The target is the KH type-2 domain of small ribosomal subunit protein uS3 from Pseudomonas aeruginosa: VREYLQDKLKSASVSRIDIHRPAQTARITIHTARPGIVIGKKGEDVEKLRQDLTKQMGVPVHINIEEIR

The starting antibody Fv, numbered sequentially along each chain, is: VH: QVQLVESGGGVVRPGRSLRLSCAASGFTFGVYGMNWVRQAPGKGLEWVAYIQWFDGNTYYRDSVKGRFTISRDDSKNTLYLQMNSLRTEDTAVYYCARQLLNFPRFRPYPGELGVWGLGTTVTVSS VL: DIVMTQSPLSLSVTPGEPASISCRSSQSLVDSNGNTFLDWYLQKPGHSPQLLIYLVSFRHSGVPDRFSGSGSGTEYTLKISRVEAEDVGVYYCMQGTQGTATFGQGTKLEIK

All structures and binding effects described here are computed rather than measured.

The first mutant carries heavy R105Y, in CDR-H3, where the arginine only grazes target E47 and R50. Its predicted affinity is slightly higher than that of the starting design, and it becomes the best design so far. The tyrosine packs against target R50, although heavy W53 loses its contact with target G43, and heavy L101 its backbone hydrogen bond to target N64. An aromatic ring may be a better neighbour for R50 than a second positive charge.

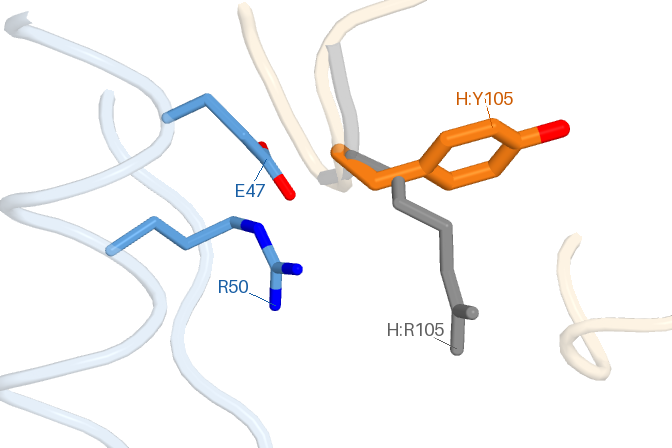
Heavy R105Y beside target E47 and R50, with the old side chain in gray, the new one in orange and target residues in blue. Only one of the repeated predictions is pictured each time, with dashes for its possible hydrogen bonds; the discussion ignores those that don't recur across predictions.

The second mutant combines heavy L101F and P104D with light N35S. Heavy L101 rests on target I39 and I65 and shares a main-chain hydrogen bond with I65, while heavy P104 lies against target H62, which light N35 just reaches. If these mutations are made, the best design so far is expected to remain much the better binder, so they are dropped. The pose shifts, heavy F101 loses the bond to I65 and heavy D104 finds no stable partner, though light S35 hydrogen-bonds to H62. Extra bulk or an unpaired charge could be responsible.

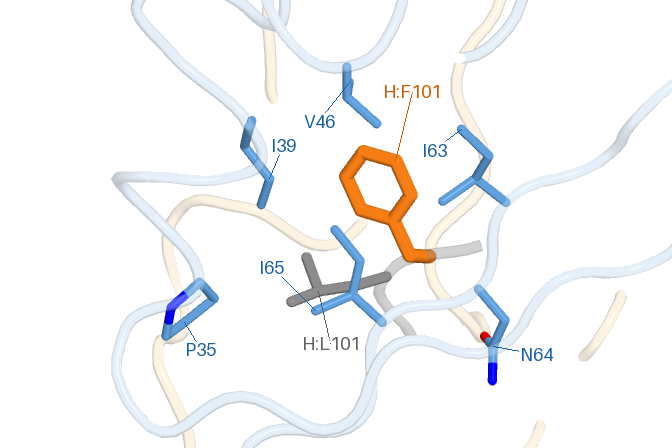
Heavy L101F among target P35, I39, V46, I63, N64 and I65.

Heavy L101F and P104D next appear with heavy F103L. Lying between the leucine and proline just described, heavy F103 contacts target I39, V46 and I65 and pairs its backbone with that of target I63. The predicted outcome is a large loss of affinity, and the mutant is discarded. It cannot be placed reliably on the target, so no contacts explain the result, although changing two central hydrophobic residues together may spoil their fit.

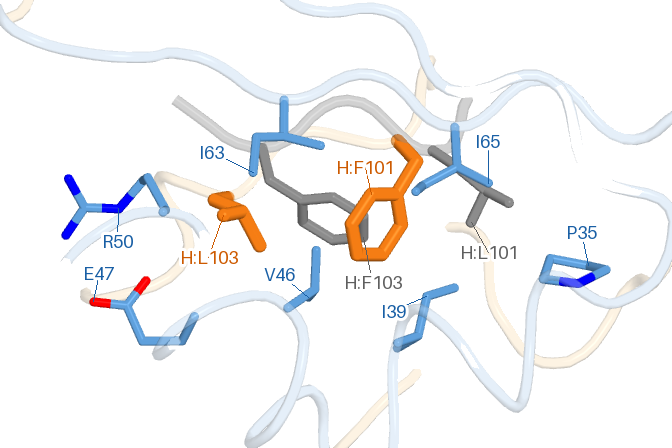
Heavy F103L and L101F with target residues including I39, V46, I63 and I65.

Heavy G26Q adds a side chain in CDR-H1, where the glycine makes marginal contact with target R69. Neither this mutant nor the best design so far is predicted to bind better, and the glycine stays. The glutamine also only brushes R69, suggesting that it adds little at this edge of the site. Elsewhere, heavy F103 loses its packing against target I65.

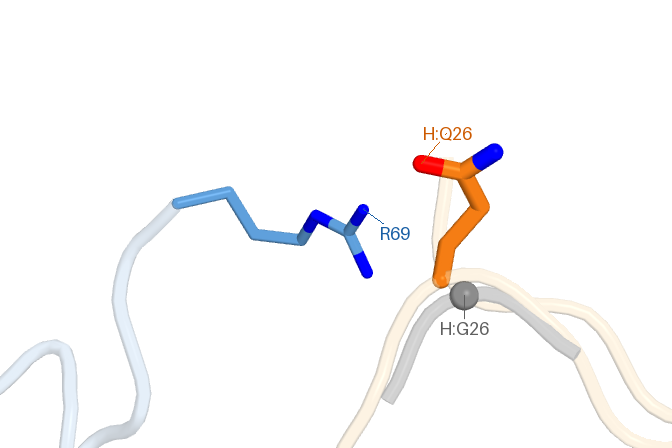
Heavy G26Q beside target R69.

Heavy P104Y replaces the proline that lies against target H62. The change leaves modelled binding about the same and is not kept. The tyrosine still covers H62 and adds a backbone hydrogen bond to target R50, while heavy L101 and N102 gain bonds to target N64. These gains may be offset as heavy Y105 leaves R50 and heavy F106 leaves target K42 and G43.

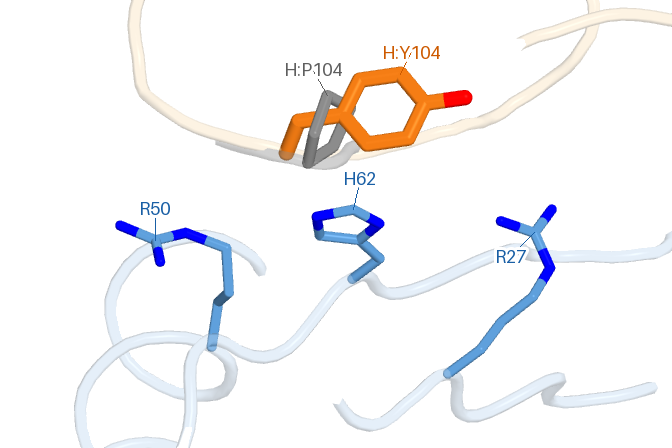
Heavy P104Y with target R27, R50 and H62.

Heavy F54T, N102W and F106M are made together. Heavy F54 leans on target K42, heavy N102 hydrogen-bonds to target R27, and heavy F106 covers target K42, G43 and V46, with a backbone bond to E47. Computed affinity is far lower than for the best design so far, which stands. The tryptophan spreads over target R27, H62, I63 and N64, but the threonine scarcely reaches K42, the methionine has no lasting contact, and heavy Y32 loses its bond to target E67. Removing two aromatic contacts plausibly outweighs the gains, which include a salt bridge from heavy D55 to K42, but no mutation is isolated.

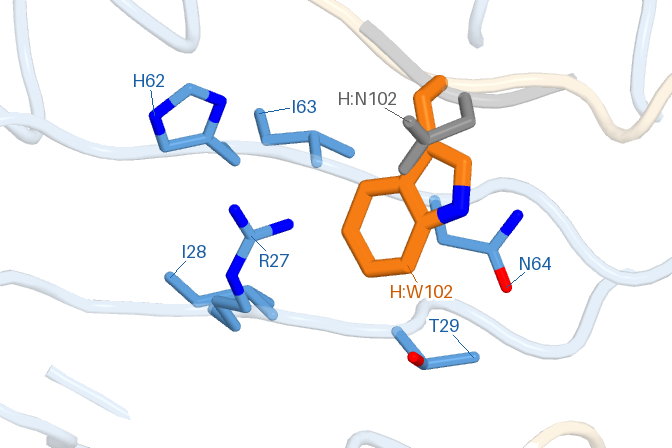
Heavy N102W with target residues including R27, H62, I63 and N64.

The next mutant carries heavy F27I, F103L and Y105Q. Heavy F27 skirts target E67 and R69, heavy F103 sits on target I39, V46 and I65, and heavy Y105 lies along target R50. With these mutations in place, the design is expected to fall far behind the best so far, and none is retained. The leucine keeps the main-chain bond to target I63 but trades I39 and I65 for packing against R50 and I63, while the glutamine makes no stable contact. Leucine may be too small to span the hydrophobic patch, though the other mutations could share the cost.

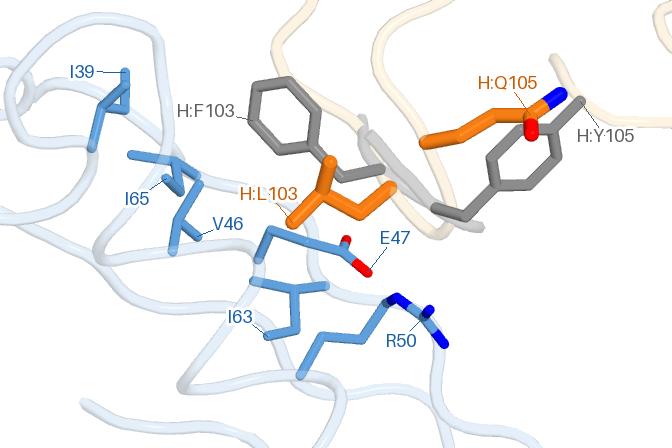
Heavy F103L and Y105Q with target I39, V46, E47, R50, I63 and I65.

Heavy N102H, P104F and Y105N alter three CDR-H3 residues that contact target R27, H62 and R50, respectively. The predicted outcome is a gain of affinity, making this the best design so far. The histidine hydrogen-bonds to target H62 and packs against H62 and N64, the phenylalanine extends across target P60, V61 and H62, and the asparagine only grazes R50. Light Y54 gains a bond to N64, while heavy F106 loses contacts with target K42 and E47. Fuller coverage of the target strand is a likely reason, with the credit belonging to the combination.

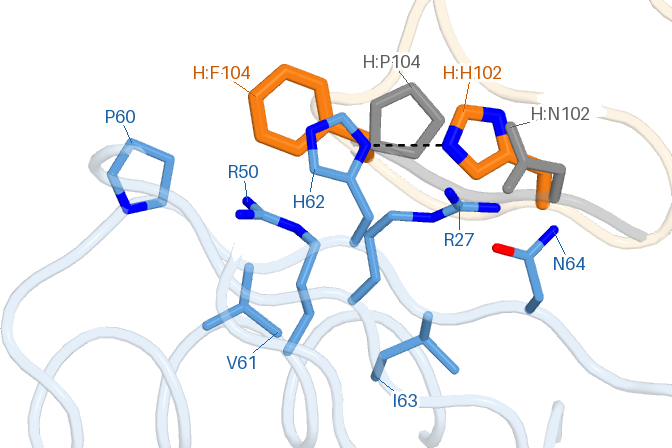
Heavy P104F and N102H with target R27, R50 and the stretch from P60 to N64.

Heavy G56S changes a CDR-H2 glycine that has no persistent contact with the target. Between this mutant and the best design so far, the prediction favors neither, and the glycine remains. The serine likewise finds no partner, probably because it lies too far from the target.

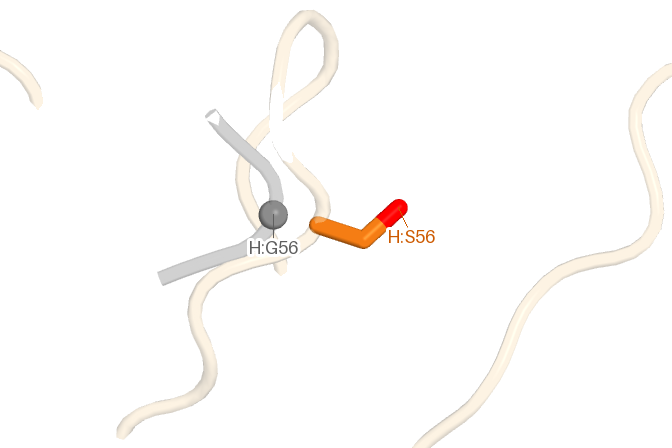
Heavy G56S, with no target residue close enough to be drawn.

Heavy F27K, F104Y and N105T follow. Heavy F104 covers target P60, V61 and H62, whereas heavy F27 lightly touches target E67 and R69, and heavy N105 does the same to target R50. The change brings a steep decline in modelled binding and is discarded. The tyrosine retains H62 and makes a backbone bond to R50 but leaves P60 and V61, and neither the lysine nor the threonine engages firmly. Heavy H102 loses its hold on H62, and heavy T28 its backbone bond to E67, so the damage may lie in CDR-H3, CDR-H1 or both.

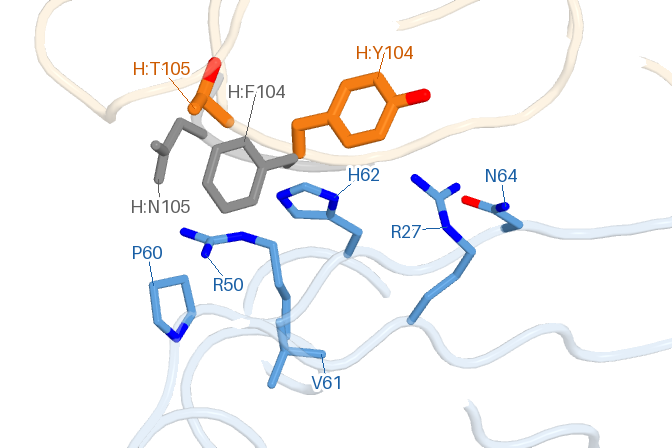
Heavy F104Y and N105T with target R27, R50, P60, V61, H62 and N64.

Light T100S removes a methyl group from a CDR-L3 residue with no stable target contact. Predicted affinity is similar to that of the best design so far, which keeps its threonine. The serine also stays clear of the target, consistent with a position outside the interface.

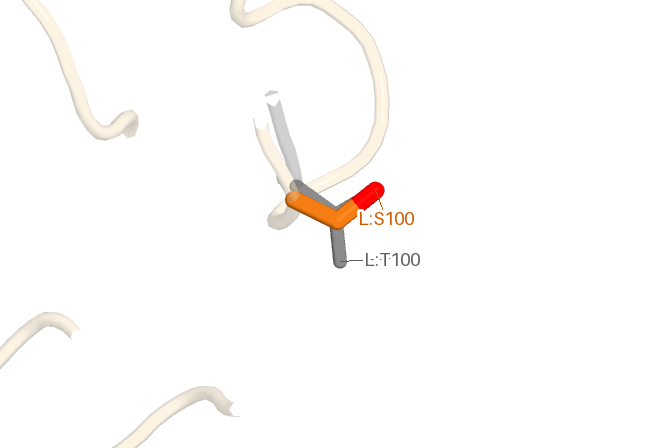
Light T100S, with no target residue near enough to be shown.

Heavy W53M replaces the CDR-H2 tryptophan that lies over target I39, K42 and G43. If it is made, the mutant is expected to match the best design so far, and it is not carried forward. The methionine makes no lasting contact, but heavy F54 picks up I39 and G43, and heavy F104 gains a backbone bond to target R50. The neighbouring ring of heavy F54 appears to compensate for the missing tryptophan.

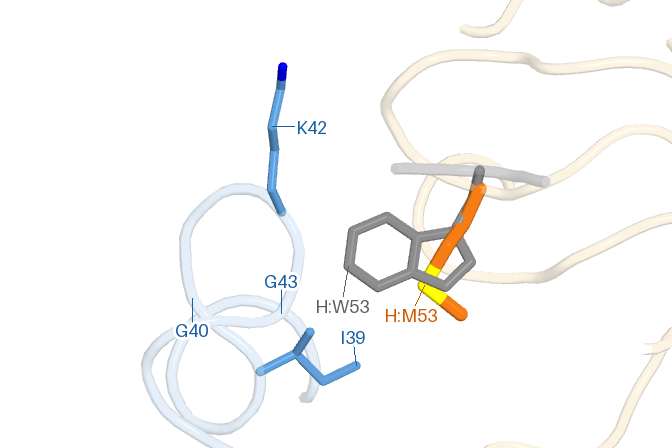
Heavy W53M with target I39, G40, K42 and G43.

Heavy L100I moves the branch point of a CDR-H3 side chain that has no regular contact with the target. A slight gain of affinity is predicted, and the mutant becomes the best design so far. The isoleucine just reaches target N64 and the other contacts are unchanged, so they hardly explain the gain. One possibility is that a β-branched residue favors an extended backbone next to heavy L101, which pairs with the target strand.

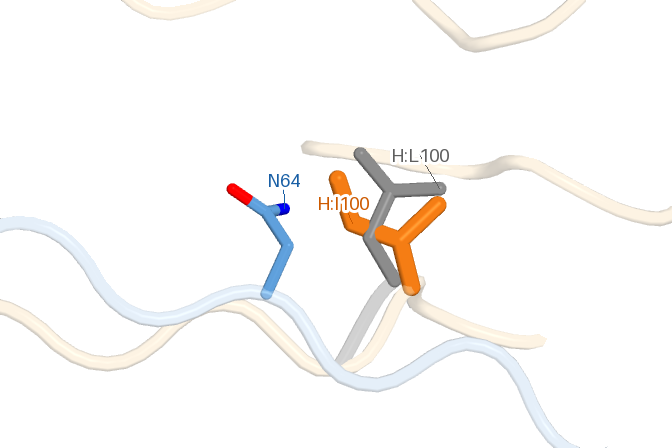
Heavy L100I beside target N64.

Heavy F104M substitutes a flexible side chain for the ring covering target P60, V61 and H62. Of this mutant and the best design so far, neither is the better binder in the prediction, and the phenylalanine stays. The methionine retains only H62 of these three, and heavy H102 stops packing against target N64. A new backbone bond from the methionine to target R50 and a bond from light Y54 to target R27 may make up the difference.

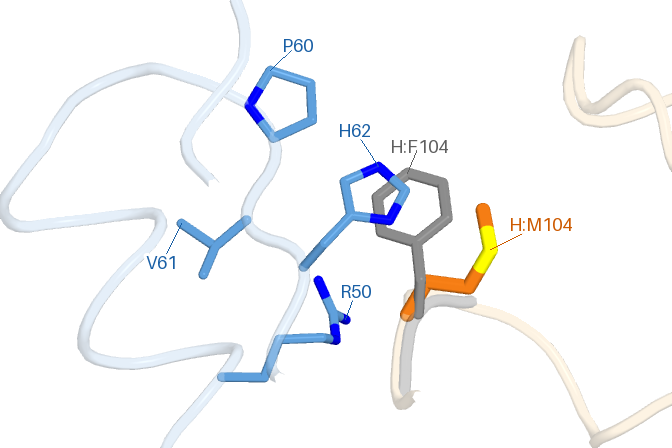
Heavy F104M with target R50, P60, V61 and H62.

Light F58Y adds a hydroxyl to the CDR-L2 ring that rests on target R27 and H62. The change has no appreciable effect on computed binding and is not adopted. The tyrosine keeps R27 but leaves H62, and heavy H102 loses its packing against target N64. New hydrogen bonds from light Y54 to R27 and from heavy Q1 to target R69 may balance these losses.

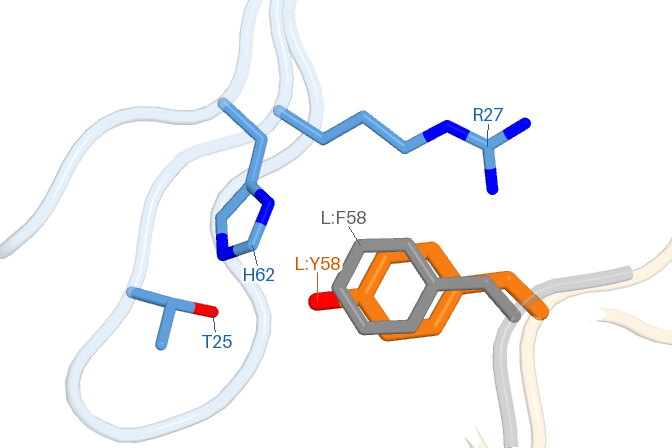
Light F58Y with target T25, R27 and H62.

Light Y54D replaces a framework tyrosine that hydrogen-bonds to target N64. Predicted affinity is probably lower than for the best design so far, and the tyrosine is retained. The aspartate loses that bond and only brushes target R27, while heavy F104 withdraws from target P60 and V61, and light F58 from target H62. Aspartate seems too short to stand in for the tyrosine, which may also support the surrounding rings.

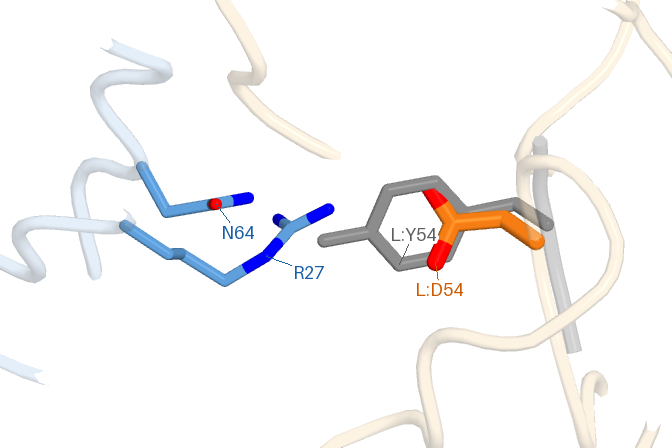
Light Y54D with target R27 and N64.

Light F58E puts an acid in place of the ring lying against target R27 and H62. If it goes ahead, the mutant is expected to equal the best design so far, which therefore stands. The glutamate packs along R27 and forms a salt bridge with it, and heavy F106 gains contact with target E47. The ion pair may only repay the lost H62 contact and the cost of desolvating the charges.

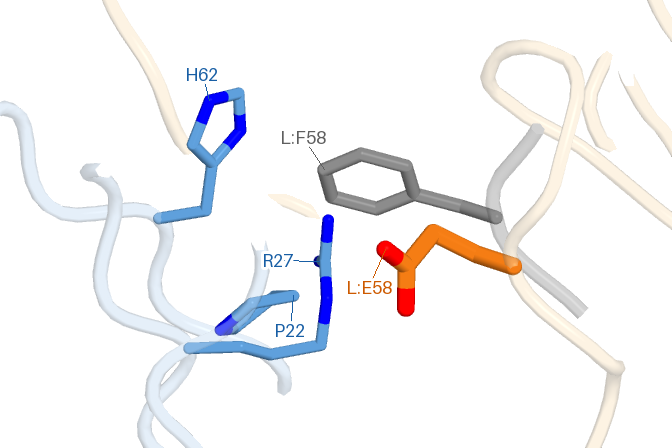
Light F58E with target P22, R27 and H62.

Heavy N105Y returns tyrosine to a position where, in the best design so far, the asparagine hydrogen-bonds to target R50. The predicted outcome is essentially no change in affinity, and the asparagine remains. This time the tyrosine has no stable target contact, while heavy F104 gains a backbone bond to R50. Its earlier advantage may have depended on the surrounding loop, or simply on the removal of arginine.

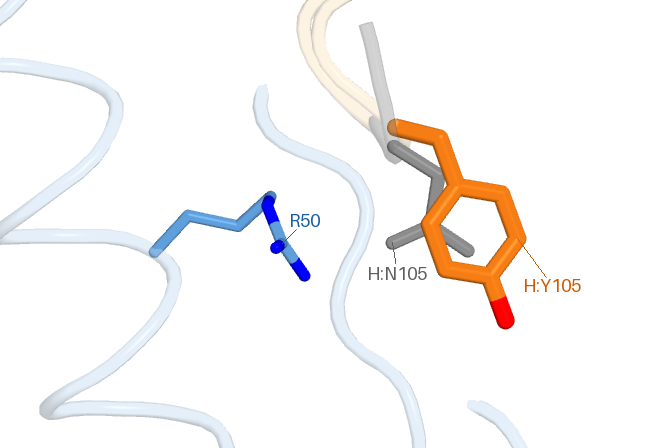
Heavy N105Y beside target R50.

The best design overall differs from the start by heavy L100I, N102H, P104F and R105N, and is predicted to bind far better than the starting Fv: VH: QVQLVESGGGVVRPGRSLRLSCAASGFTFGVYGMNWVRQAPGKGLEWVAYIQWFDGNTYYRDSVKGRFTISRDDSKNTLYLQMNSLRTEDTAVYYCARQILHFFNFRPYPGELGVWGLGTTVTVSS VL: DIVMTQSPLSLSVTPGEPASISCRSSQSLVDSNGNTFLDWYLQKPGHSPQLLIYLVSFRHSGVPDRFSGSGSGTEYTLKISRVEAEDVGVYYCMQGTQGTATFGQGTKLEIK

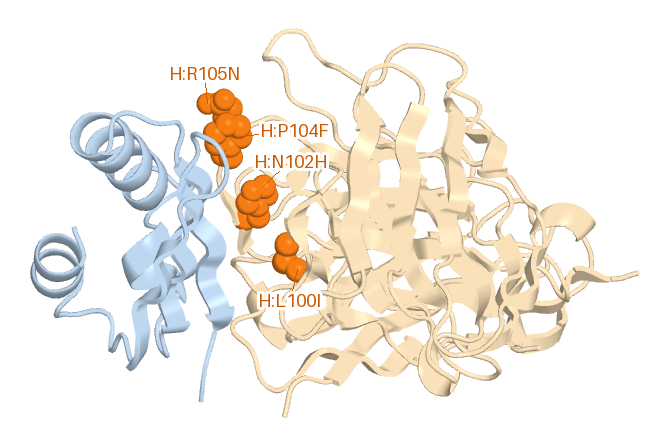
The final complex, with the target in pale blue, the binder in pale orange and the side chains that differ from the start as orange spheres.

Against this target, the predictions favor a CDR-H3 that pairs its backbone with target I63 and I65 while covering the hydrophobic patch of I39, V46 and I65. Leucine at heavy 101 and phenylalanine at heavy 103 provide these contacts, and isoleucine at heavy 100 helps slightly. Around target H62 and N64, the favored combination is a hydrogen-bonding histidine at heavy 102 and a hydrophobic residue, phenylalanine or methionine, at heavy 104, with an uncharged asparagine or tyrosine at heavy 105 near target R50.

On the flanks, heavy T28 and Y32 supply hydrogen bonds to target E67, and tyrosine at light 54 is probably worth keeping for target N64. Heavy W53 and F54 offer aromatic surface around target K42, although the tryptophan can give way to methionine while the phenylalanine remains. Light 58 accepts phenylalanine, tyrosine or glutamate against target R27, and the small changes at heavy 56 and light 100 make no predicted difference. The predictions disfavor combinations that resize heavy 101 or 103, place aspartate at heavy 104, strip the rings from heavy 54 and 106, or replace heavy F27, with the caution that none of these mutations is examined alone.